# A nanobody against a YheU family protein

The site on this gammaproteobacterial YheU family protein poses a problem of mixed chemistry. Nonpolar side chains from its helices and strands lie among lysines, next to a stretch that carries both positive and negative charge and runs out into a loop. A binder has to cover this surface while making up for the water it strips from the polar groups.

Target sequence: MIIPYEQLHPDTLNALIEEFVSRDGTDYGTNEISLAAKVEQVRCKLAAGEAVILFSESKGLCNIVHKDML

Starting nanobody: QVQLVESVGGLVQPGDSLRLSCAASGPNFHEYNFAWFRQVPGKEREFVSHIDRLSLEDYADSVEGRFTISRDSAKRTVYLQMNTLAPEDTAAYYCAARRPTRRSFLDARYYSSWGQGTLVTVSS

Co-folded model of the target and the binder:
């Protein structure tokens, strides 16, 4: 089930994005990218409609996926 | 386990462009993060670019602004568009894949699948 990101409470949305970013590792080395910068990139993808939030009723979990997964 | 095959590289002149592709076969393409690394003989593999499951892109400083990574779910393919090539870009280029992990994507040790490599030569 697709959940419009605008319908999530701001704190819930932020926590979801932070968890997603943290799962994919943090870069280190020639280009340092802060957690905040990665969170903003995901926010931009959601705002552009390129990423969506899926809720799995069977797992009771939300995930952020690319729109091409639909 | 995903299997990766890079396109044929090439010999080009400084300032030229070249596009590499990496065909990914096997299940669950959408669950993988992909990267390009390159290697000059006698040196360790060097991170070039990374793309995650949301198509967020990361680049080494030396290629940012000149190279573009992309992925195409329908074709199950990852691309590296290389513009404004210079002799220092001469290397064997490898595509690599991993499942999401908290380990650094700059570190080649945390990639589970690798292509065989393809040579790109930029003449001087």
């Amino acid at each position: 089930m697709i959940i419009p990101y605008e319908q999530l409470h701001p704190d819930t949305l932020n926590a979801l994005i932070e968890e997603f970013v943290s799962r994919d590792g943090t870069d280190y080395g020639t280009n340092e990218i802060s957690l905040a910068a990665k969170v903003e990139q995901v926010r931009c993808k959601l705002a552009a409609g390129e990423a969506v939030i899926l809720f799995s009723e069977s797992k009771g979990l939300c995930n952020i996926v690319h729109k091409d997964m639909l | 386990q995903v299997q990766l095959v890079e396109s044929v590289g090439g010999l080009v002149q400084p300032g030229d462009s070249l596009r590499l592709s990496c065909a990914a076969s096997g299940p669950n393409f959408h669950e993988y993060n992909f990267a390009w690394f390159r290697q000059v003989p006698g040196k360790e593999r060097e991170f070039v670019s990374h793309i995650d499951r949301l198509s967020l892109e990361d680049y080494a400083d030396s290629v940012e602004g000149r190279f573009t990574i992309s992925r195409d779910s329908a074709k199950r393919t990852v691309y590296l568009q290389m513009n404004t090539l210079a002799p220092e870009d001469t290397a064997a280029y490898y595509c690599a894949a991993r499942r999401p992990t908290r380990r650094s994507f700059l570190d080649a040790r945390y990639y589970s699948s690798w292509g065989q490599g393809t040579l790109v030569t930029v003449s001087s």

Residues are numbered sequentially along each chain, without an antibody numbering scheme. All structures and effects on binding come from a computer model's assessment of the interface, not from experiment.

Of the nanobody's three binding loops, CDR2 starts out over the target's Phe20, Val42 and strand residues 64 to 66, with binder Asp58 forming a salt bridge to target Lys38. CDR3 follows target residues 22 to 27, and CDR1 reaches target Met69. Each mutant is compared with the parent, meaning the best design at that point.

## CDR2 and CDR3 at the borders of the site

The S55F mutation in CDR2 is predicted to be helpful. Binder Ser55 only grazes the target's Lys45 and His66, whereas phenylalanine packs against His66. Framework Ser73 also gains a hydrogen bond and packing with target Asp68. The ring probably covers surface that serine is too small to reach. This mutant becomes the parent.

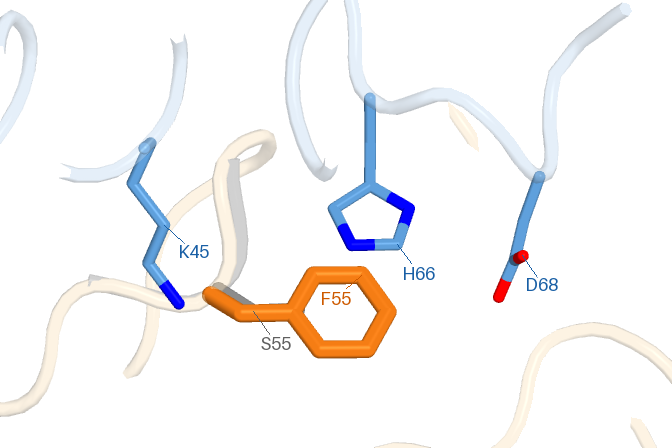
S55F near target Lys45, His66 and Asp68, with the old side chain in gray, the new one in orange and target residues in blue. These views use one predicted model apiece and draw its polar contacts as dashes; some don't hold up in repeat predictions, and the text doesn't count them.

R98P, in CDR3, is predicted to be harmful. Binder Arg98 makes only a glancing contact with target Gly25, yet with proline the model cannot place the nanobody with confidence. So faint a contact does not explain the result. Proline restricts the backbone and has no amide hydrogen, so it may distort the loop. Arg98 stays.

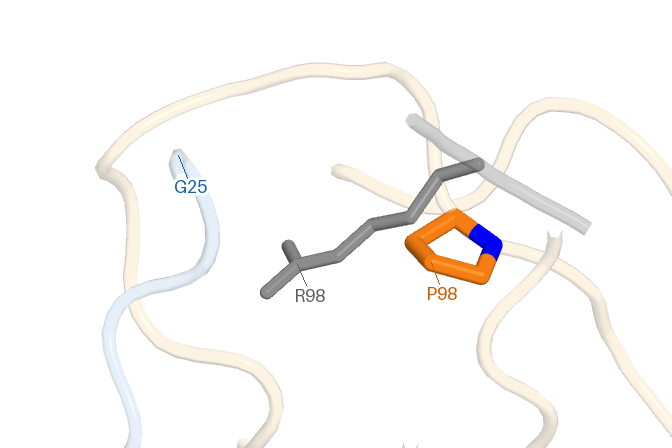
R98P beside target Gly25.

For R102K, also in CDR3, the prediction is a harmless change with no real gain. Binder Arg102 packs on target Ser22 and hydrogen-bonds to its side chain and backbone, while lysine merely brushes Ser22, Arg23, Gly25 and Thr26. Those hydrogen bonds apparently add little, perhaps because water replaces them easily. The parent is unchanged.

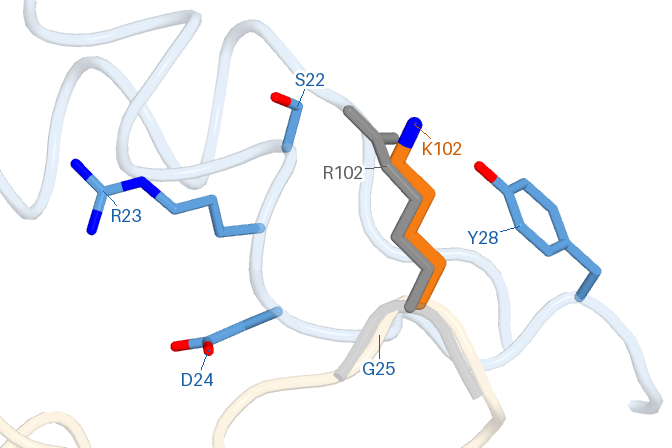
R102K with target Ser22, Arg23, Asp24, Gly25 and Tyr28.

## The target's C-terminus and nonpolar patch

H30S, in CDR1, is predicted to be harmful and is dropped. Binder His30 rests against Met69, near the target's C-terminus, and the serine mutant has no reliable docked arrangement. A ring offers the flexible methionine a broad face, which serine is probably too small to supply.

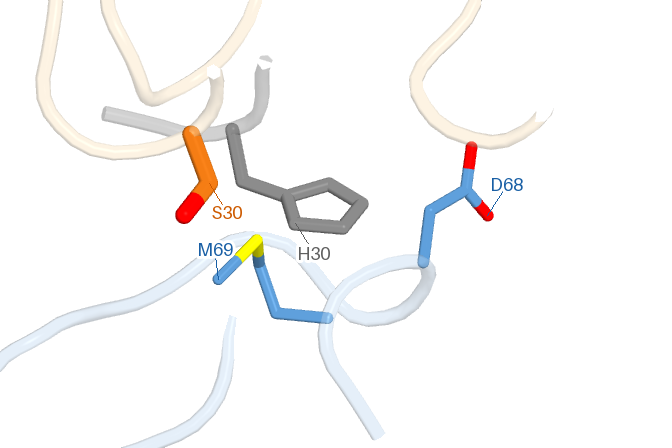
H30S next to target Asp68 and Met69.

The model predicts that L56Y, in CDR2, is harmful. Binder Leu56 lies against Gln41 and Lys45 of a target helix, whose side chains have hydrocarbon stems that suit a leucine. With tyrosine, the position of the nanobody becomes uncertain, possibly because the longer, rigid ring does not fit against the helix. Leucine is retained.

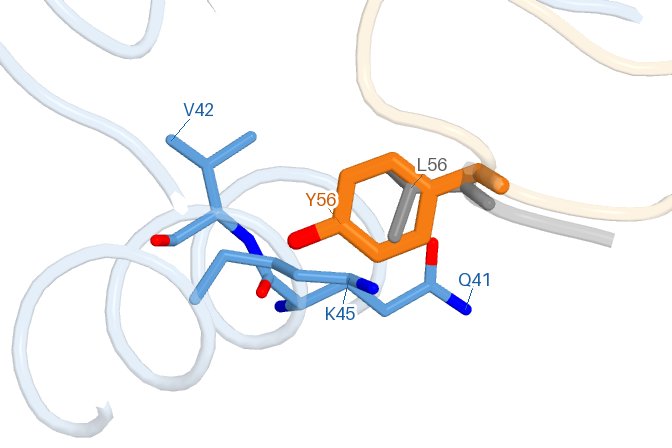
L56Y with target Gln41, Val42 and Lys45.

L54D is predicted to be harmful. Leu54 of CDR2 sits in a largely nonpolar patch formed by the target's Phe20, Val42, Ile64, Val65 and His66, and the aspartate mutant yields no trustworthy complex. Burying a carboxylate here would cost it its water with little in return, a likely reason for the loss. The mutation is discarded.

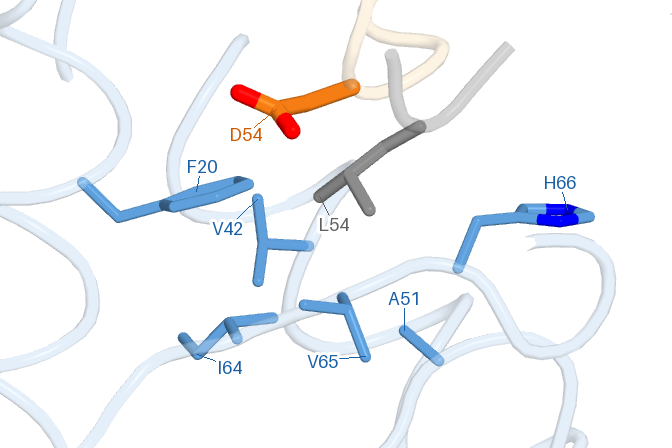
L54D among target Phe20, Val42, Ala51, Ile64, Val65 and His66.

At the same position, L54I is predicted to be helpful. Isoleucine keeps the contacts with target Phe20, Val42, Ile64 and Val65, gives up His66, and adds Lys45 and Ala51. Binder Arg98 also gains a hydrogen bond to the backbone of target Asp24. Since leucine and isoleucine are equally large and both nonpolar, the advantage seems to come from shape, with isoleucine branching closer to the backbone. The new parent carries Ile54 and Phe55.

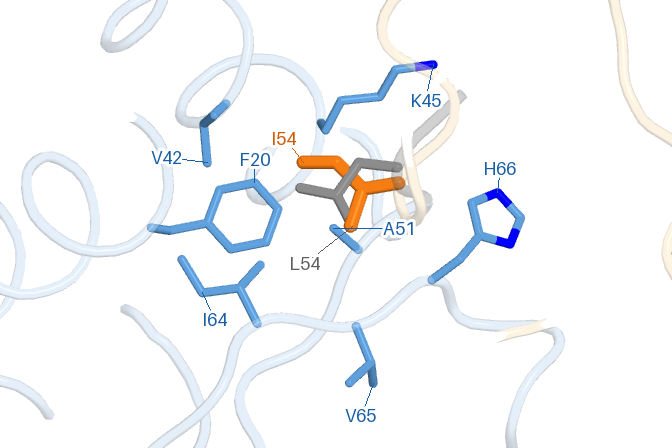
L54I among target Phe20, Val42, Lys45, Ala51, Ile64, Val65 and His66.

## The acidic loop and the strand face

S104T, in CDR3, is predicted to be harmless but no improvement. Binder Ser104 only skims target Asp27, while threonine packs on it and hydrogen-bonds to its backbone. Meanwhile, the bond from binder Arg98 to the Asp24 backbone disappears, so gain and loss may cancel. The parent keeps serine.

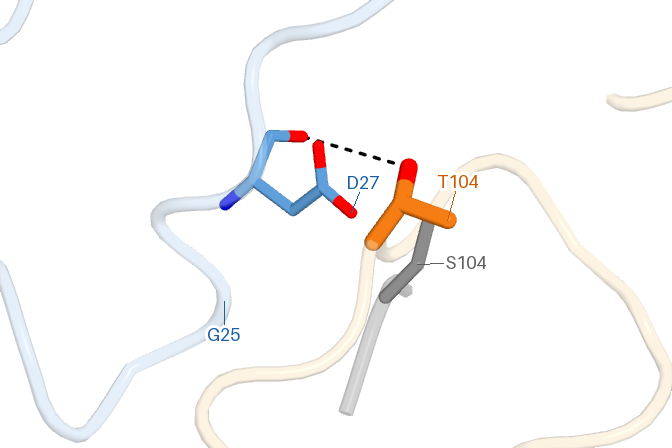
S104T near target Gly25 and Asp27.

Enlarging the CDR2 ring with F55W is predicted to be harmful. Tryptophan packs on target His66 just as phenylalanine does, but binder Ser73 loses its hold on target Asp68, and binder Arg102 no longer packs on target Ser22. The extra bulk may nudge the nanobody away from these other contacts. Phe55 remains.

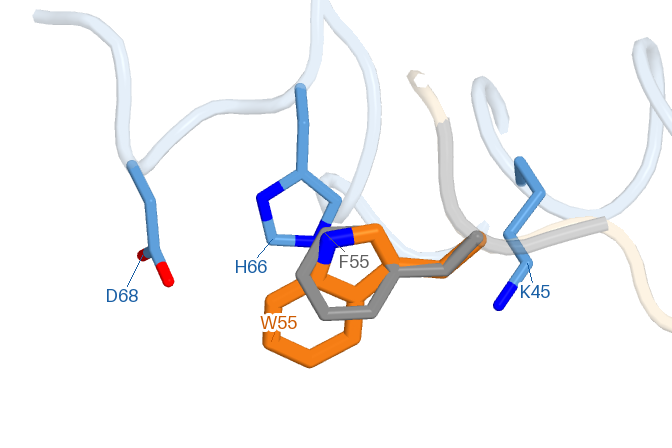
F55W with target Lys45, His66 and Asp68.

N33Y, in CDR1, is predicted to be very harmful and is not kept. Binder Asn33 is only just in touch with target Asp24, and tyrosine leaves the model without a convincing placement. A light contact need not mean spare room: the ring may crowd the target loop or the nanobody's own neighboring loops.

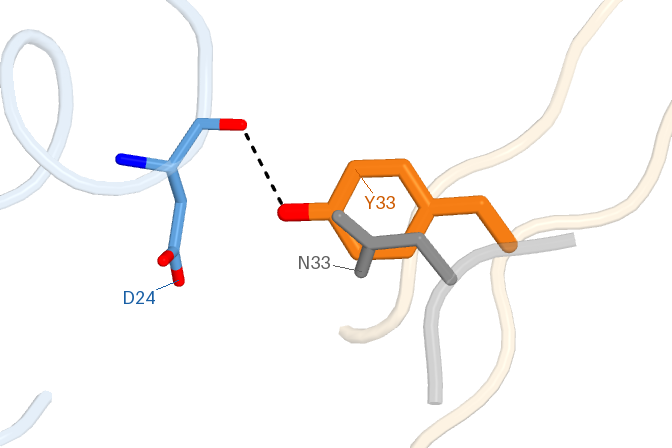
N33Y beside target Asp24.

Removing a CDR3 side chain with L106G is predicted to be harmless, leaving the design about level with the parent. In this parent, binder Leu106 grazes target Asn31, and glycine comes just within reach of Asp27 and Tyr28. Neither packs firmly, which suggests that the position is peripheral. The mutation is not adopted.

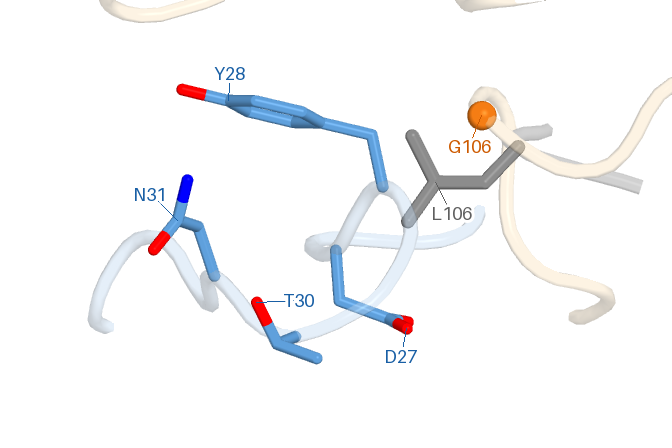
L106G near target Asp27, Tyr28, Thr30 and Asn31.

A harmful effect is predicted for I54Q. Glutamine keeps target Phe20 and picks up Arg23, but leaves Val42, Lys45, Ala51, Ile64 and Val65, and the nanobody shifts on the target. Binder Arg53 and Phe55 gain backbone-mediated hydrogen bonds to target Asp24 and Lys45, respectively. However, binder His30, Leu56 and Ser73 lose their packing on target Met69, Lys45 and Asp68. Together with L54D, this suggests that the patch disfavors polar side chains, charged or not. Isoleucine stays.

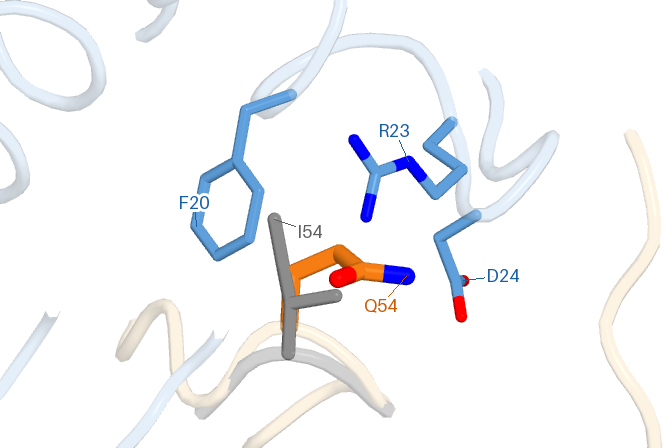
I54Q with target Phe20, Arg23 and Asp24, the old binder laid onto the new pose.

## The target helices and the CDR3 loop

R102Y is predicted to be very helpful. In the current parent, binder Arg102 just packs on target Ser22. Tyrosine packs along Glu19, Ser22 and Arg23 and hydrogen-bonds to Glu19. In CDR2, Asp52 gains packing on target Phe20, and Ile54 on His66. Arginine and lysine perform alike here, and tyrosine may outdo both by laying a rigid ring on the helix, with a hydroxyl for the glutamate and no positive charge beside Arg23. This mutant becomes the parent.

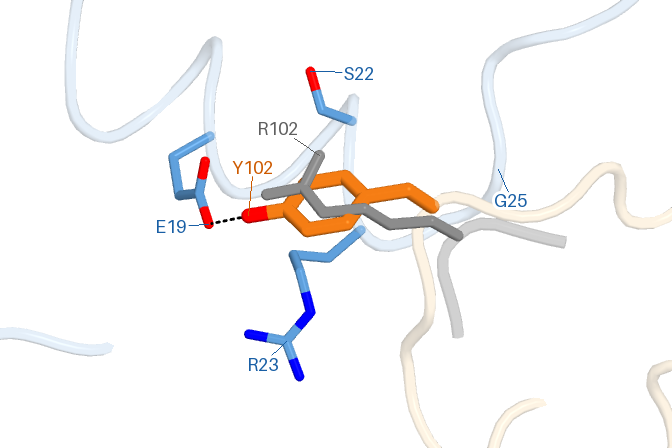
R102Y with target Glu19, Ser22, Arg23 and Gly25.

On this parent, L56Y is predicted to be very harmful. Leucine's packing on target Gln41 and Lys45 again gives way to a complex that the model cannot settle. The same result in two backgrounds points to a local problem of fit, and Leu56 is kept.

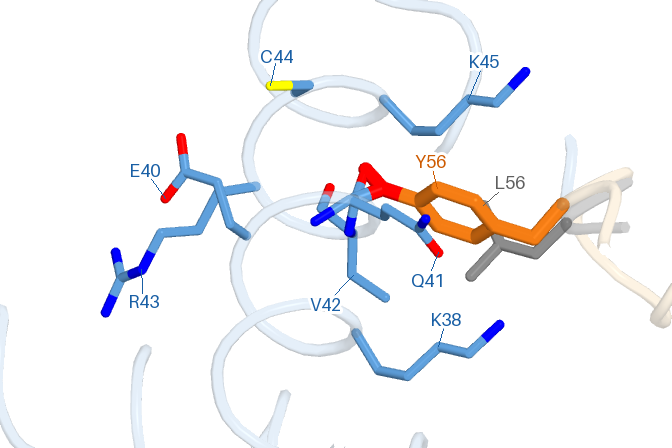
L56Y along target residues Lys38 and Glu40 to Lys45.

S104T on the Tyr102 parent is predicted to be harmless, without benefit. Serine and threonine both just skirt target Gly25 and Asp27, and threonine's earlier hydrogen bond does not recur. The position seems indifferent to the extra methyl group, so serine remains.

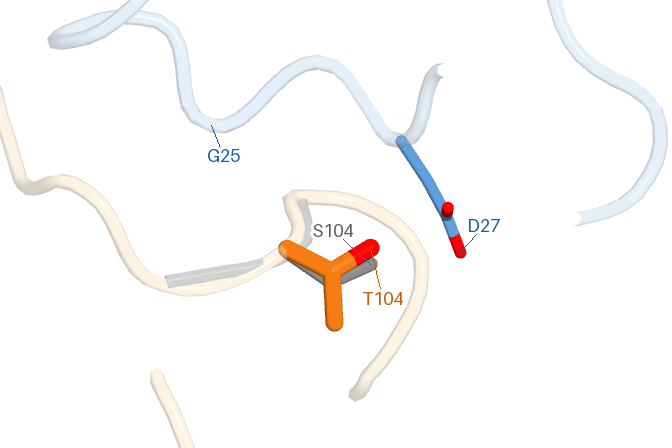
S104T beside target Gly25 and Asp27.

The prediction for T101D, in CDR3, is harmless, with essentially no change. Binder Thr101 hydrogen-bonds backbone to backbone with target Arg23 and Gly25. Aspartate preserves the Arg23 bond but not the one to Gly25, and binder Arg53 comes close to the like-charged Arg23. A contact made through the main chain plausibly depends little on the side chain. The mutation is not carried forward.

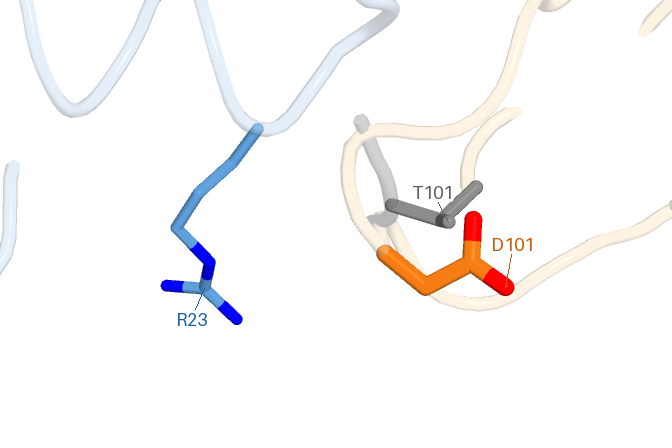
T101D next to target Arg23.

R98T is predicted to be very harmful. Binder Arg98 hydrogen-bonds to the backbone of target Asp24, whereas the shorter threonine makes no lasting contact with the target. Binder Asp52 also loses its packing on target Phe20 and Asp24, and Ile54 loses His66. Proline is harmful here even when that hydrogen bond is absent, so arginine may also support the arrangement of the binding loops. It stays in place.

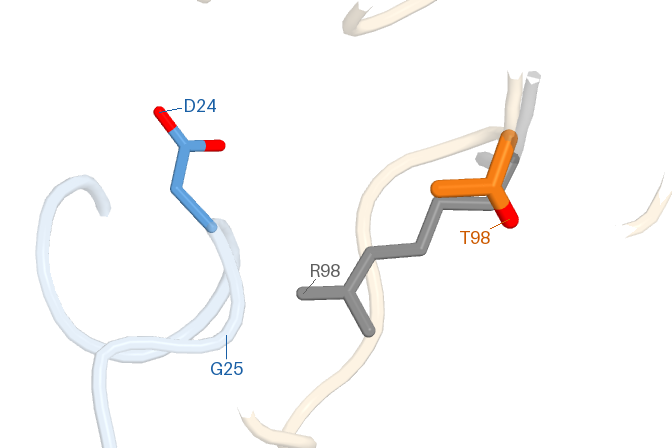
R98T near target Asp24 and Gly25.

Y110H, in CDR3, is predicted to be harmless and neutral overall. Neither tyrosine nor histidine is in steady contact with the target, which probably explains the lack of effect. The parent is retained.

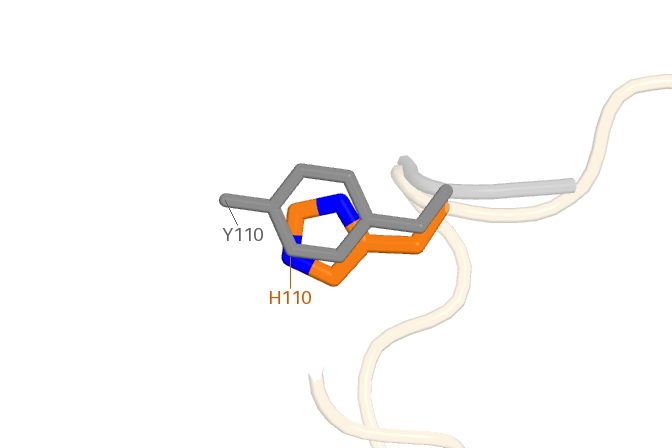
Y110H, with no target residue close enough to be drawn.

## What the target wants from a binder

The best design carries S55F, L54I and R102Y. It is predicted to bind far better than the starting nanobody, and its interface is modelled with confidence.

Final nanobody: QVQLVESVGGLVQPGDSLRLSCAASGPNFHEYNFAWFRQVPGKEREFVSHIDRIFLEDYADSVEGRFTISRDSAKRTVYLQMNTLAPEDTAAYYCAARRPTYRSFLDARYYSSWGQGTLVTVSS

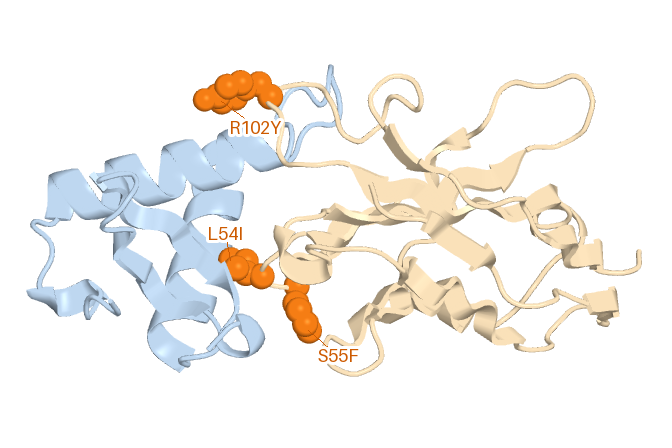
The whole final complex, with the target in pale blue, the binder in pale orange and the side chains that differ from the start as orange spheres.

The predictions favor a closely fitted nonpolar center in CDR2. Binder position 54 does best with isoleucine in the patch around target Phe20, Val42 and Ile64. Position 55 prefers phenylalanine against His66, and position 56 prefers leucine against Gln41 and Lys45. In CDR3, the largest predicted gain comes from tyrosine at 102, which covers the target helix at Glu19, Ser22 and Arg23 and hydrogen-bonds to the glutamate.

Around these contacts, the predictions favor keeping binder Arg98 at the backbone of target Asp24, His30 against Met69, and the small Asn33, which hydrogen-bonds to Asp24 in the final model. The salt bridge from binder Asp58 to target Lys38 is still present, though no mutant tests it. Binder positions 101, 104, 106 and 110 tolerate the substitutions tried but gain nothing from them.

The predictions argue against polar or charged residues at binder position 54, tryptophan at 55, tyrosine at 33 or 56, serine at 30, and proline or threonine at 98. On this surface, an aromatic ring appears to help only where it has room to lie against the target without disturbing the other contacts.